Engineer: The target is a NUDIX domain-containing protein from Shimazuella, possibly just one domain of it, and the binder is a 63-residue minibinder.

Target: MQVLQTYHDVLWLPQPNKISEVLSSDLPPMEQITTVFGLITYKKQILLANLYRGWDLPGGHVEEGESLEETLVREVYEETKVIVEKPALIGYQQMEVLAEKPNEYRYPYPVSYQVHYHAKVRKICDFTGDQETTGRGFFTYEQVKGLENLQLRLGLISHILEKIV

Starting binder: MRLIRRKDTSDYLAQSFEVDEKDVEEAMKELREFGGDPENTHIFLTPIPNKKVIVFLLVVKEN

This is the structural model for those sequences.
């Protein structure tokens, strides 16, 4: 387990807080995992979906009875129409809320995790946007650095792009 | 094989099965026949404890 980057007092969490990017081949506690995200690679680029919040990694919440790998494969297909090869865990974002728990806080407290899987593209199916997802694309690391939603995941992204040839 | 989960949408059918390790090849053969077109049928295997495997089937639906 290796901490790549740590961020303090992120605006969308109760403050003070701490978010860490962690390389790990081991899962954090399942009951504290909120979300699965895919770092899906193709030709030194990563797949993003254009969601209502803008360009972001494909992913989503685990549905009851679903494994994390099933969640990843399903969400990537739903959001981008890309079929992946078998995913592999690379790590997670560890979110620590150091503040006293707010009454309406719905995430695991004081620590929650957003796990990240790597997978290669198997097949790029035809994409037709809808109300929830208006686009998909493959982005270079330089392009990703300019995207607001990816700023807290740059350590994990660069790690994966440096390891693939 | 034991069906664990099924999600059937206009875009895809997703199913997960718990299968004894010794039966995985036969399960895959059956599921590939069920899916029909091999370009639209994707199977993922995840080993779990007690010599079992989760077999995840994703069938893409063409319009």
């Amino acid at each position: 387990m290796q901490v790549l980057q740590t961020y303090h007092d992120v605006l969308w969490l109760p403050q003070p807080n701490k978010i860490s990017e962690v390389l790990s081949s081991d899962l954090p506690p399942m009951e504290q995992i909120t979300t699965v995200f895919g770092l899906i690679t193709y030709k030194k680029q990563i797949l993003l979906a254009n969601l209502y919040r803008g360009w972001d990694l494909p992913g989503g919440h685990v549905e009851e009875g679903e494994s994390l790998e099933e969640t990843l494969v399903r969400e990537v297909y739903e959001e981008t129409k890309v079929i992946v090869e078998k995913p592999a865990l690379i790590g997670y974002q560890q979110m620590e809320v150091l503040a006293e728990k707010p009454n309406e806080y719905r995430y695991p407290y004081p620590v929650s995790y957003q796990v990240h899987y790597h997978a290669k593209v198997r097949k790029i199916c035809d994409f037709t946007g809808d109300q929830e997802t208006t686009g998909r694309g493959f982005f270079t690391y330089e392009q990703v650095k300019g995207l607001e939603n990816l700023q807290l995941r740059l350590g994990l992204i660069s790690h994966i792009l440096e390891k693939i040839v | 094989m034991r069906l664990i989960r099924r999600k059937d949408t206009s875009d895809y059918l997703a199913q997960s099965f718990e299968v004894d390790e010794k039966d995985v090849e036969e399960a895959m053969k059956e599921l590939r026949e069920f899916g029909g077109d091999p370009e639209n049928t994707h199977i993922f295997l995840t080993p779990i404890p007690n010599k079992k495997v989760i077999v995840f089937l994703l069938v893409v639906k063409e319009n």

What does the site look like?

Analyst: The target presents a helical stretch carrying E69, E70, V73, R74, Y77 and E78. Around it lie the loop from E63 to S67, loop residues K81 and C125, and strand residues I83, V84, R122 and K123. All structures and outcomes here are model predictions, not experimental results. Each trial makes a change to the parent, the best design so far, and is compared with it.

Engineer: Would Y12Q, on the binder's second strand, likely compromise its hold on the target?

Analyst: Yes, likely by a large margin. Y12 lies against the target's R74, Y77 and E78 and hydrogen-bonds to E78. With glutamine, no reliable binding arrangement emerges. It can still form hydrogen bonds, but probably cannot replace the ring's broad surface.

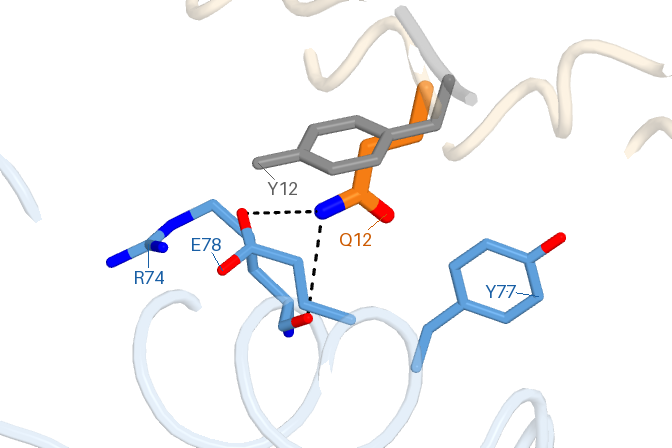
Y12Q beside the target's R74, Y77 and E78, with the old side chain gray, the new one orange and target residues blue. Only one of the repeated predictions is pictured each time, with dashes for its possible hydrogen bonds; the text counts only contacts that most of the models share.

Engineer: With L45N, on the third strand, does the binder become less sticky?

Analyst: Yes, it is predicted to be far less sticky, with no convincing placement. L45 hydrogen-bonds to the target's K86 through its backbone, which asparagine shares, so the contacts don't explain this. Perhaps leucine supports the binder's own fold.

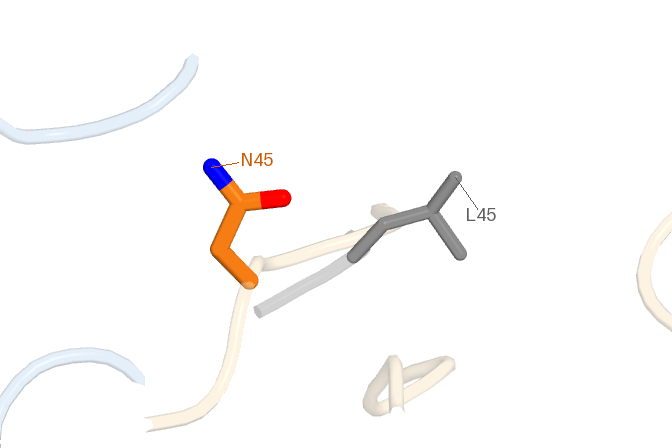
L45N overlaid on the parent's pose, with no target residue near enough to draw.

Engineer: Will the target be bound less tightly after the loop change D11E?

Analyst: Yes, less tightly in the prediction. D11 forms a salt bridge with the target's K81. Glutamate keeps the charge but adds a carbon, and the binder's position becomes uncertain. Reach may matter here as well as charge.

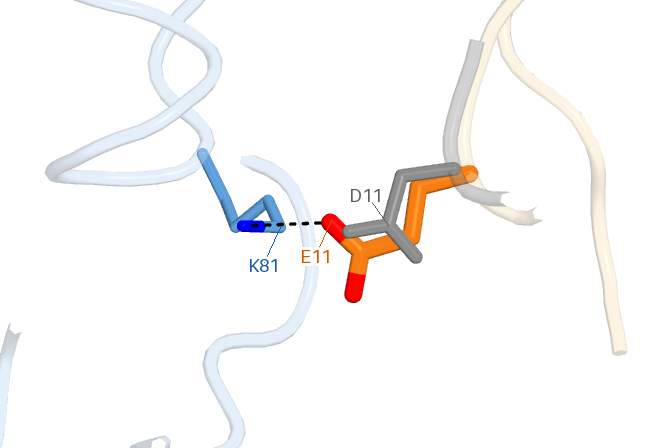
D11E with the target's K81.

Engineer: Would S16A, on the second strand, likely weaken the hold?

Analyst: Yes, it likely would. The S16 hydroxyl hydrogen-bonds to the target's E70. Alanine lacks that group, which may be why the variant finds no dependable fit.

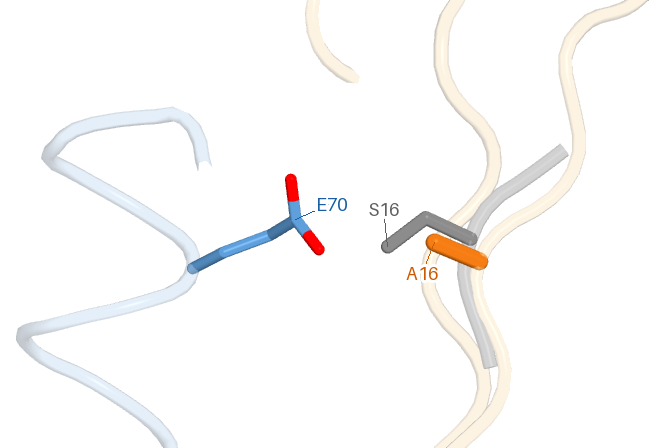
S16A with the target's E70.

Engineer: Does the Y12E variant become less sticky toward the target?

Analyst: Yes, much less by prediction, and its docking is unresolved. Glutamate gives up the ring that rests on the target's R74, Y77 and E78. It might attract R74, but would also bring negative charge near E78.

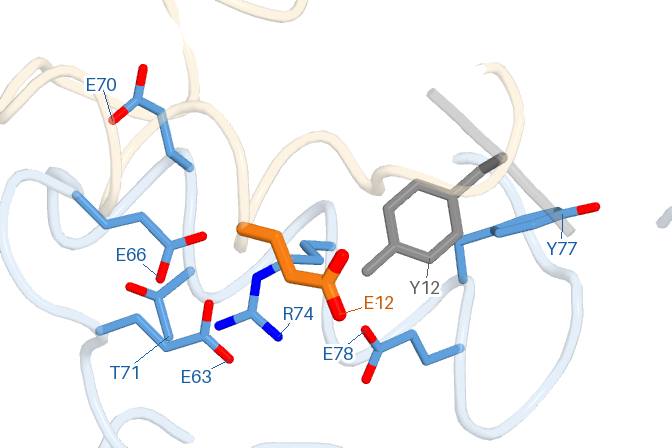
Y12E overlaid on the parent's pose, among target residues including R74, Y77 and E78.

Engineer: Will the target be bound less tightly after Y12R?

Analyst: Yes, far less tightly as modelled, again without a trustworthy arrangement. Arginine could pair with the target's E78, but would sit near the positive R74. Since neutral, negative and positive replacements all fare badly, the likely common cause is losing tyrosine's shape and packing.

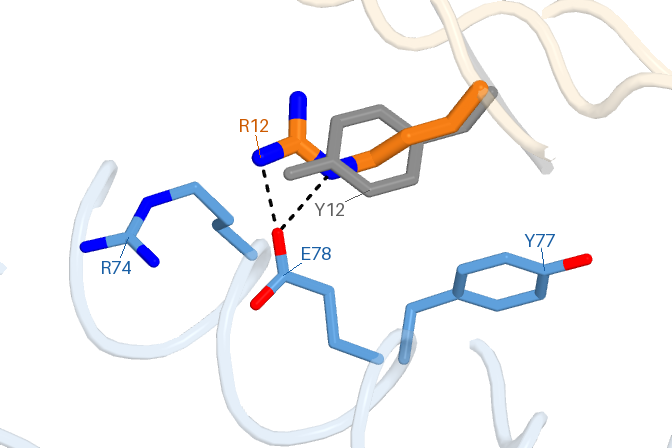
Y12R beside the target's R74, Y77 and E78.

Engineer: Would R5L, on the first strand, likely compromise the hold?

Analyst: Yes, it would probably loosen. R5 forms salt bridges with the target's E63 and E66, rests on E66 and hydrogen-bonds to the E64 backbone. Leucine leaves the placement in doubt. It would remove a possible repulsion from the target's R74, but apparently this acidic loop needs a positive partner more.

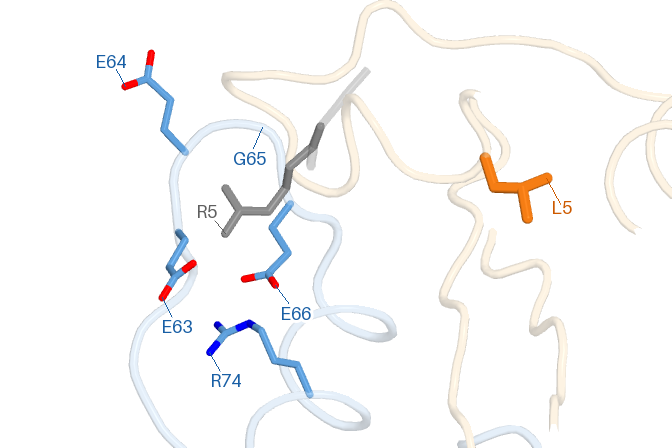
R5L overlaid on the parent's pose, near the target's E63 to E66 and R74.

Engineer: With H42L, on the third strand, does the binder become less sticky?

Analyst: Yes, it is expected to be less sticky. H42 touches the target's I83 and hydrogen-bonds to R122. Leucine keeps I83 and adds V73, but loses that bond. Elsewhere, the backbones of the binder's P38 and T41 bond to R122, and its F44 meets E69. Its E39 loses a backbone bond to K123, and its T46 a bond to E69. The exchange appears unfavorable overall.

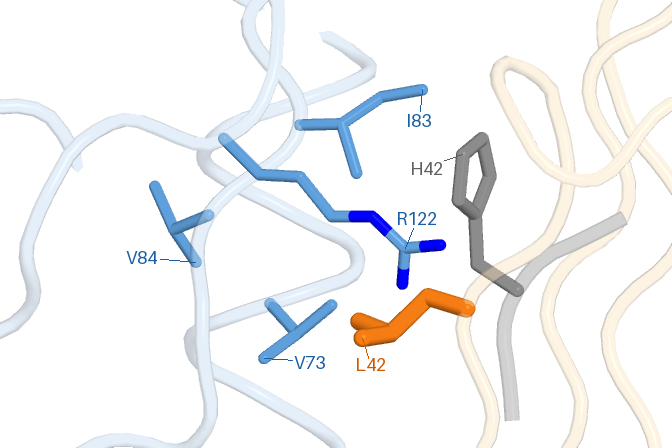
H42L among the target's V73, I83, V84 and R122.

Engineer: Will the target be bound less tightly after H42V?

Analyst: No, about equally tightly in the prediction, so the parent stays. Valine trades histidine's contacts for packing on the target's V73. The binder's T41 backbone bonds to R122 and its F44 meets E69 and E70, while E39 and T46 lose the same bonds as with leucine. Histidine's bond to R122 thus seems dispensable. The contacts don't clearly explain why valine outdoes leucine, though its branched shape generally suits strands.

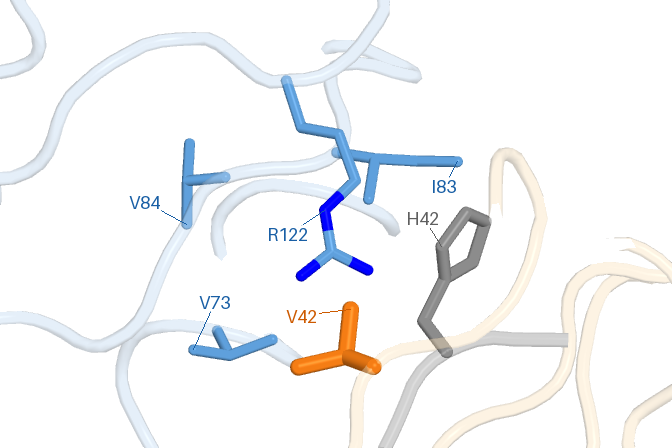
H42V among the target's V73, I83, V84 and R122.

Engineer: Would S16Y likely compromise the binder's hold?

Analyst: Yes, likely severely, and no credible complex is found. Tyrosine has a hydroxyl too, but at the far end of a bulky ring, probably misplaced for serine's bond to the target's E70. Together with alanine, this suggests the position suits something both small and polar.

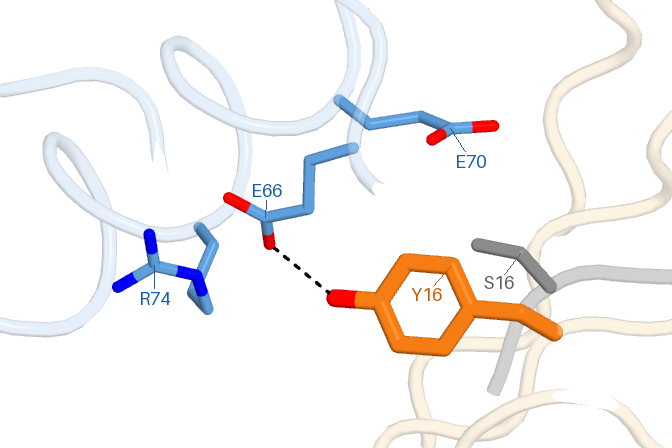
S16Y near the target's E66, E70 and R74.

Engineer: With the loop change E39Y, does the binder become less sticky?

Analyst: Yes, far less sticky as computed, with no settled position. E39 meets the target's K123 through both a salt bridge and a backbone hydrogen bond. Tyrosine cannot supply the charge, and its bulk may disturb the loop.

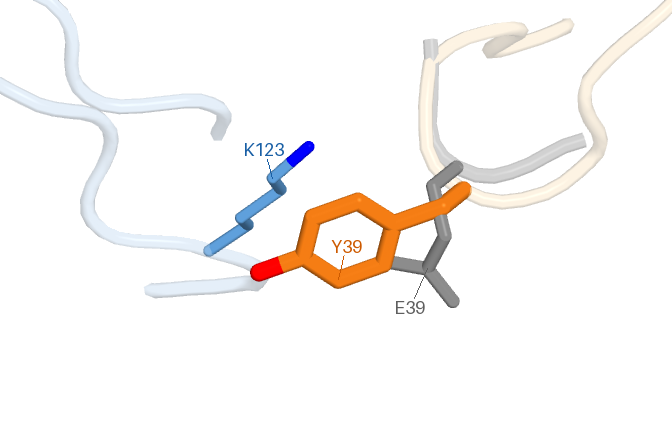
E39Y with the target's K123.

Engineer: Will the target be bound less tightly after R5E?

Analyst: Yes, it is predicted to be bound far less tightly, and the docking is unreliable. The salt bridges to the target's E63 and E66 would give way to acid facing acid. That fits the order here: removing the positive charge hurts, and reversing it hurts more.

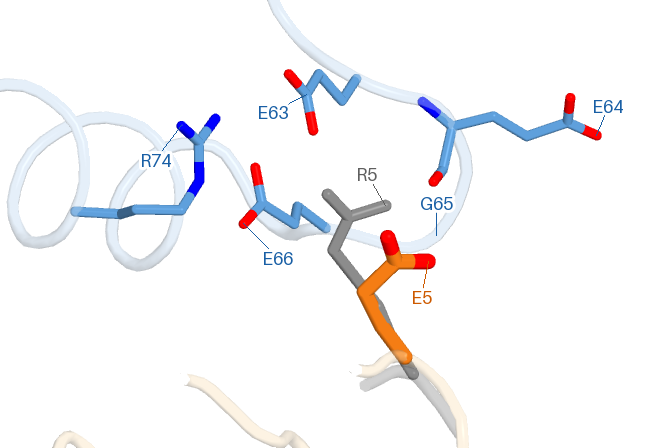
R5E near the target's E63 to E66 and R74.

Engineer: Would H42Q likely weaken the hold?

Analyst: Yes, probably greatly, with no clear placement left. Glutamine could in principle mimic histidine's bond to the target's R122, but may be too flexible and polar to nestle by I83. Compact shape may count most here, since valine is tolerated and leucine is not as good.

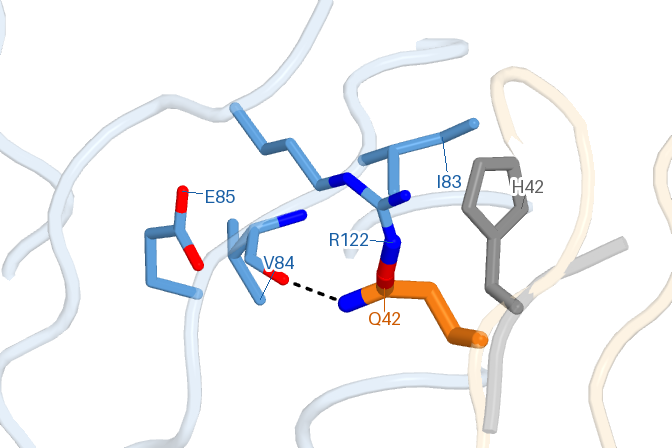
H42Q among the target's I83, V84, E85 and R122.

Engineer: With F56R, on the fourth strand, does the binder become less sticky?

Analyst: No, it is predicted to become far stickier, and this variant is the new parent. F56 lies on the target's E70 and V73. Arginine leaves V73 but packs on S67 and E70, forms a salt bridge with E70 and hydrogen-bonds to the G65 backbone. A long, positive side chain plausibly suits this acidic patch better than a nonpolar ring.

The binder also shifts. Its R5 gains a salt bridge with E70 and stops packing on E66, and both R5 and K7 escape the like charge of the target's R74. Its D11 settles against Y77, although nearer the negative E78. The gain may owe something to this repositioning.

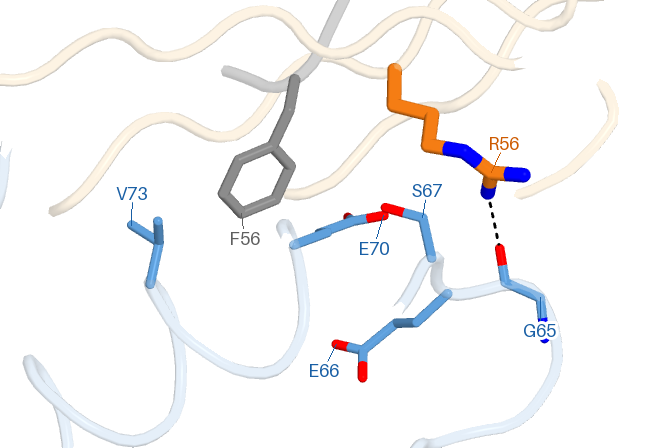
F56R among the target's G65, E66, S67, E70 and V73.

Engineer: Will the target be bound less tightly after L58V, on the same strand?

Analyst: Yes, far less tightly in the model, so the parent keeps leucine. L58 rests on the target's V73 and R74, whereas the valine variant has no dependable fit. Valine is also nonpolar, but may be too short to reach the helix.

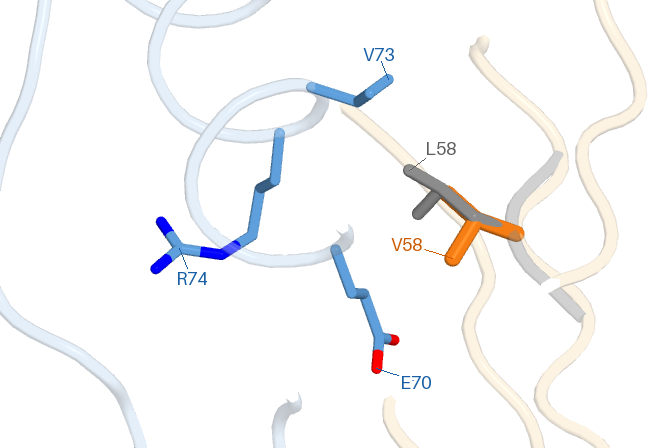
L58V overlaid on the parent's pose, near the target's E70, V73 and R74.

Engineer: Would V60F, further along that strand, likely compromise the hold?

Analyst: Unlikely; the hold would probably tighten, and the change is carried forward. In the parent, V60 touches the target's Y77 and I83. Phenylalanine keeps these and extends to V73 and R74, while the binder's E39 gains packing on K123. The larger ring seems to fill space over the helix that valine leaves open.

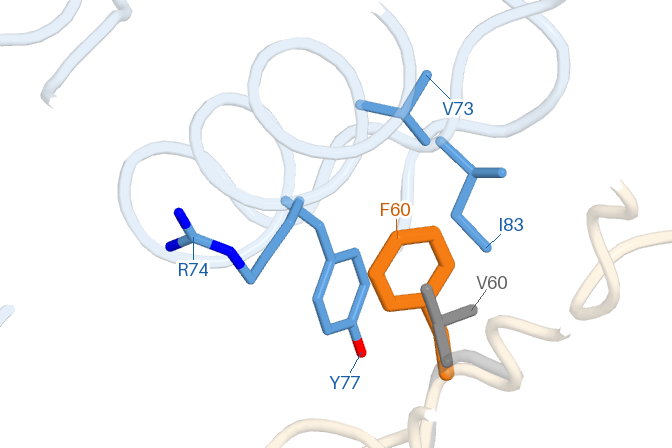
V60F among the target's V73, R74, Y77 and I83.

Engineer: Which design comes out best overall?

Analyst: F56R+V60F, which is predicted to bind far better than the start and has a confidently modelled interface.

Final binder: MRLIRRKDTSDYLAQSFEVDEKDVEEAMKELREFGGDPENTHIFLTPIPNKKVIVRLLVFKEN

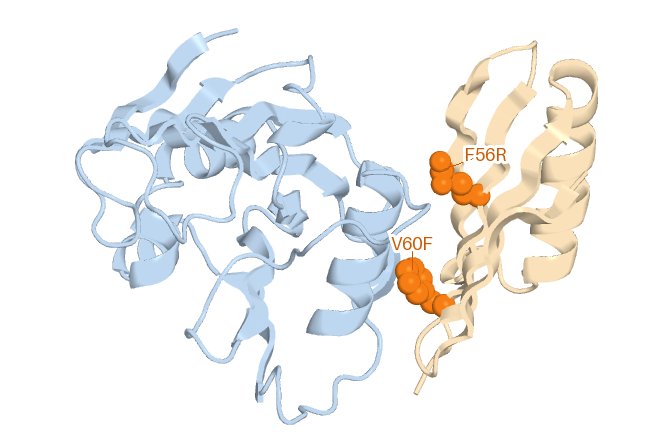
The whole final complex, with the target pale blue, the binder pale orange and the changed side chains as orange spheres.

Engineer: So what does this target want from a binder?

Analyst: The predictions favor broad packing over the target's V73, R74, Y77 and I83, surrounded by matching charges. On the binder, that means tyrosine at 12, leucine's reach at 58 and an aromatic ring at 60. F44 also covers the helix, though no trial tests it.

For the target's acidic stretch from E63 to E70, they favor arginine at binder positions 5 and 56, alongside the untested K7. Opposite the target's K81 and K123, they favor the short acid D11 and the acid E39. Position 42 accepts histidine or valine. S16 and L45 fare better than their replacements, although neither stands out in the final interface.

They argue against replacing the ring at 12 with flexible polar side chains, shortening 58, lengthening 11, and removing or reversing the charge at 5. Tyrosine at 16 or 39, and leucine or glutamine at 42, are also disfavored.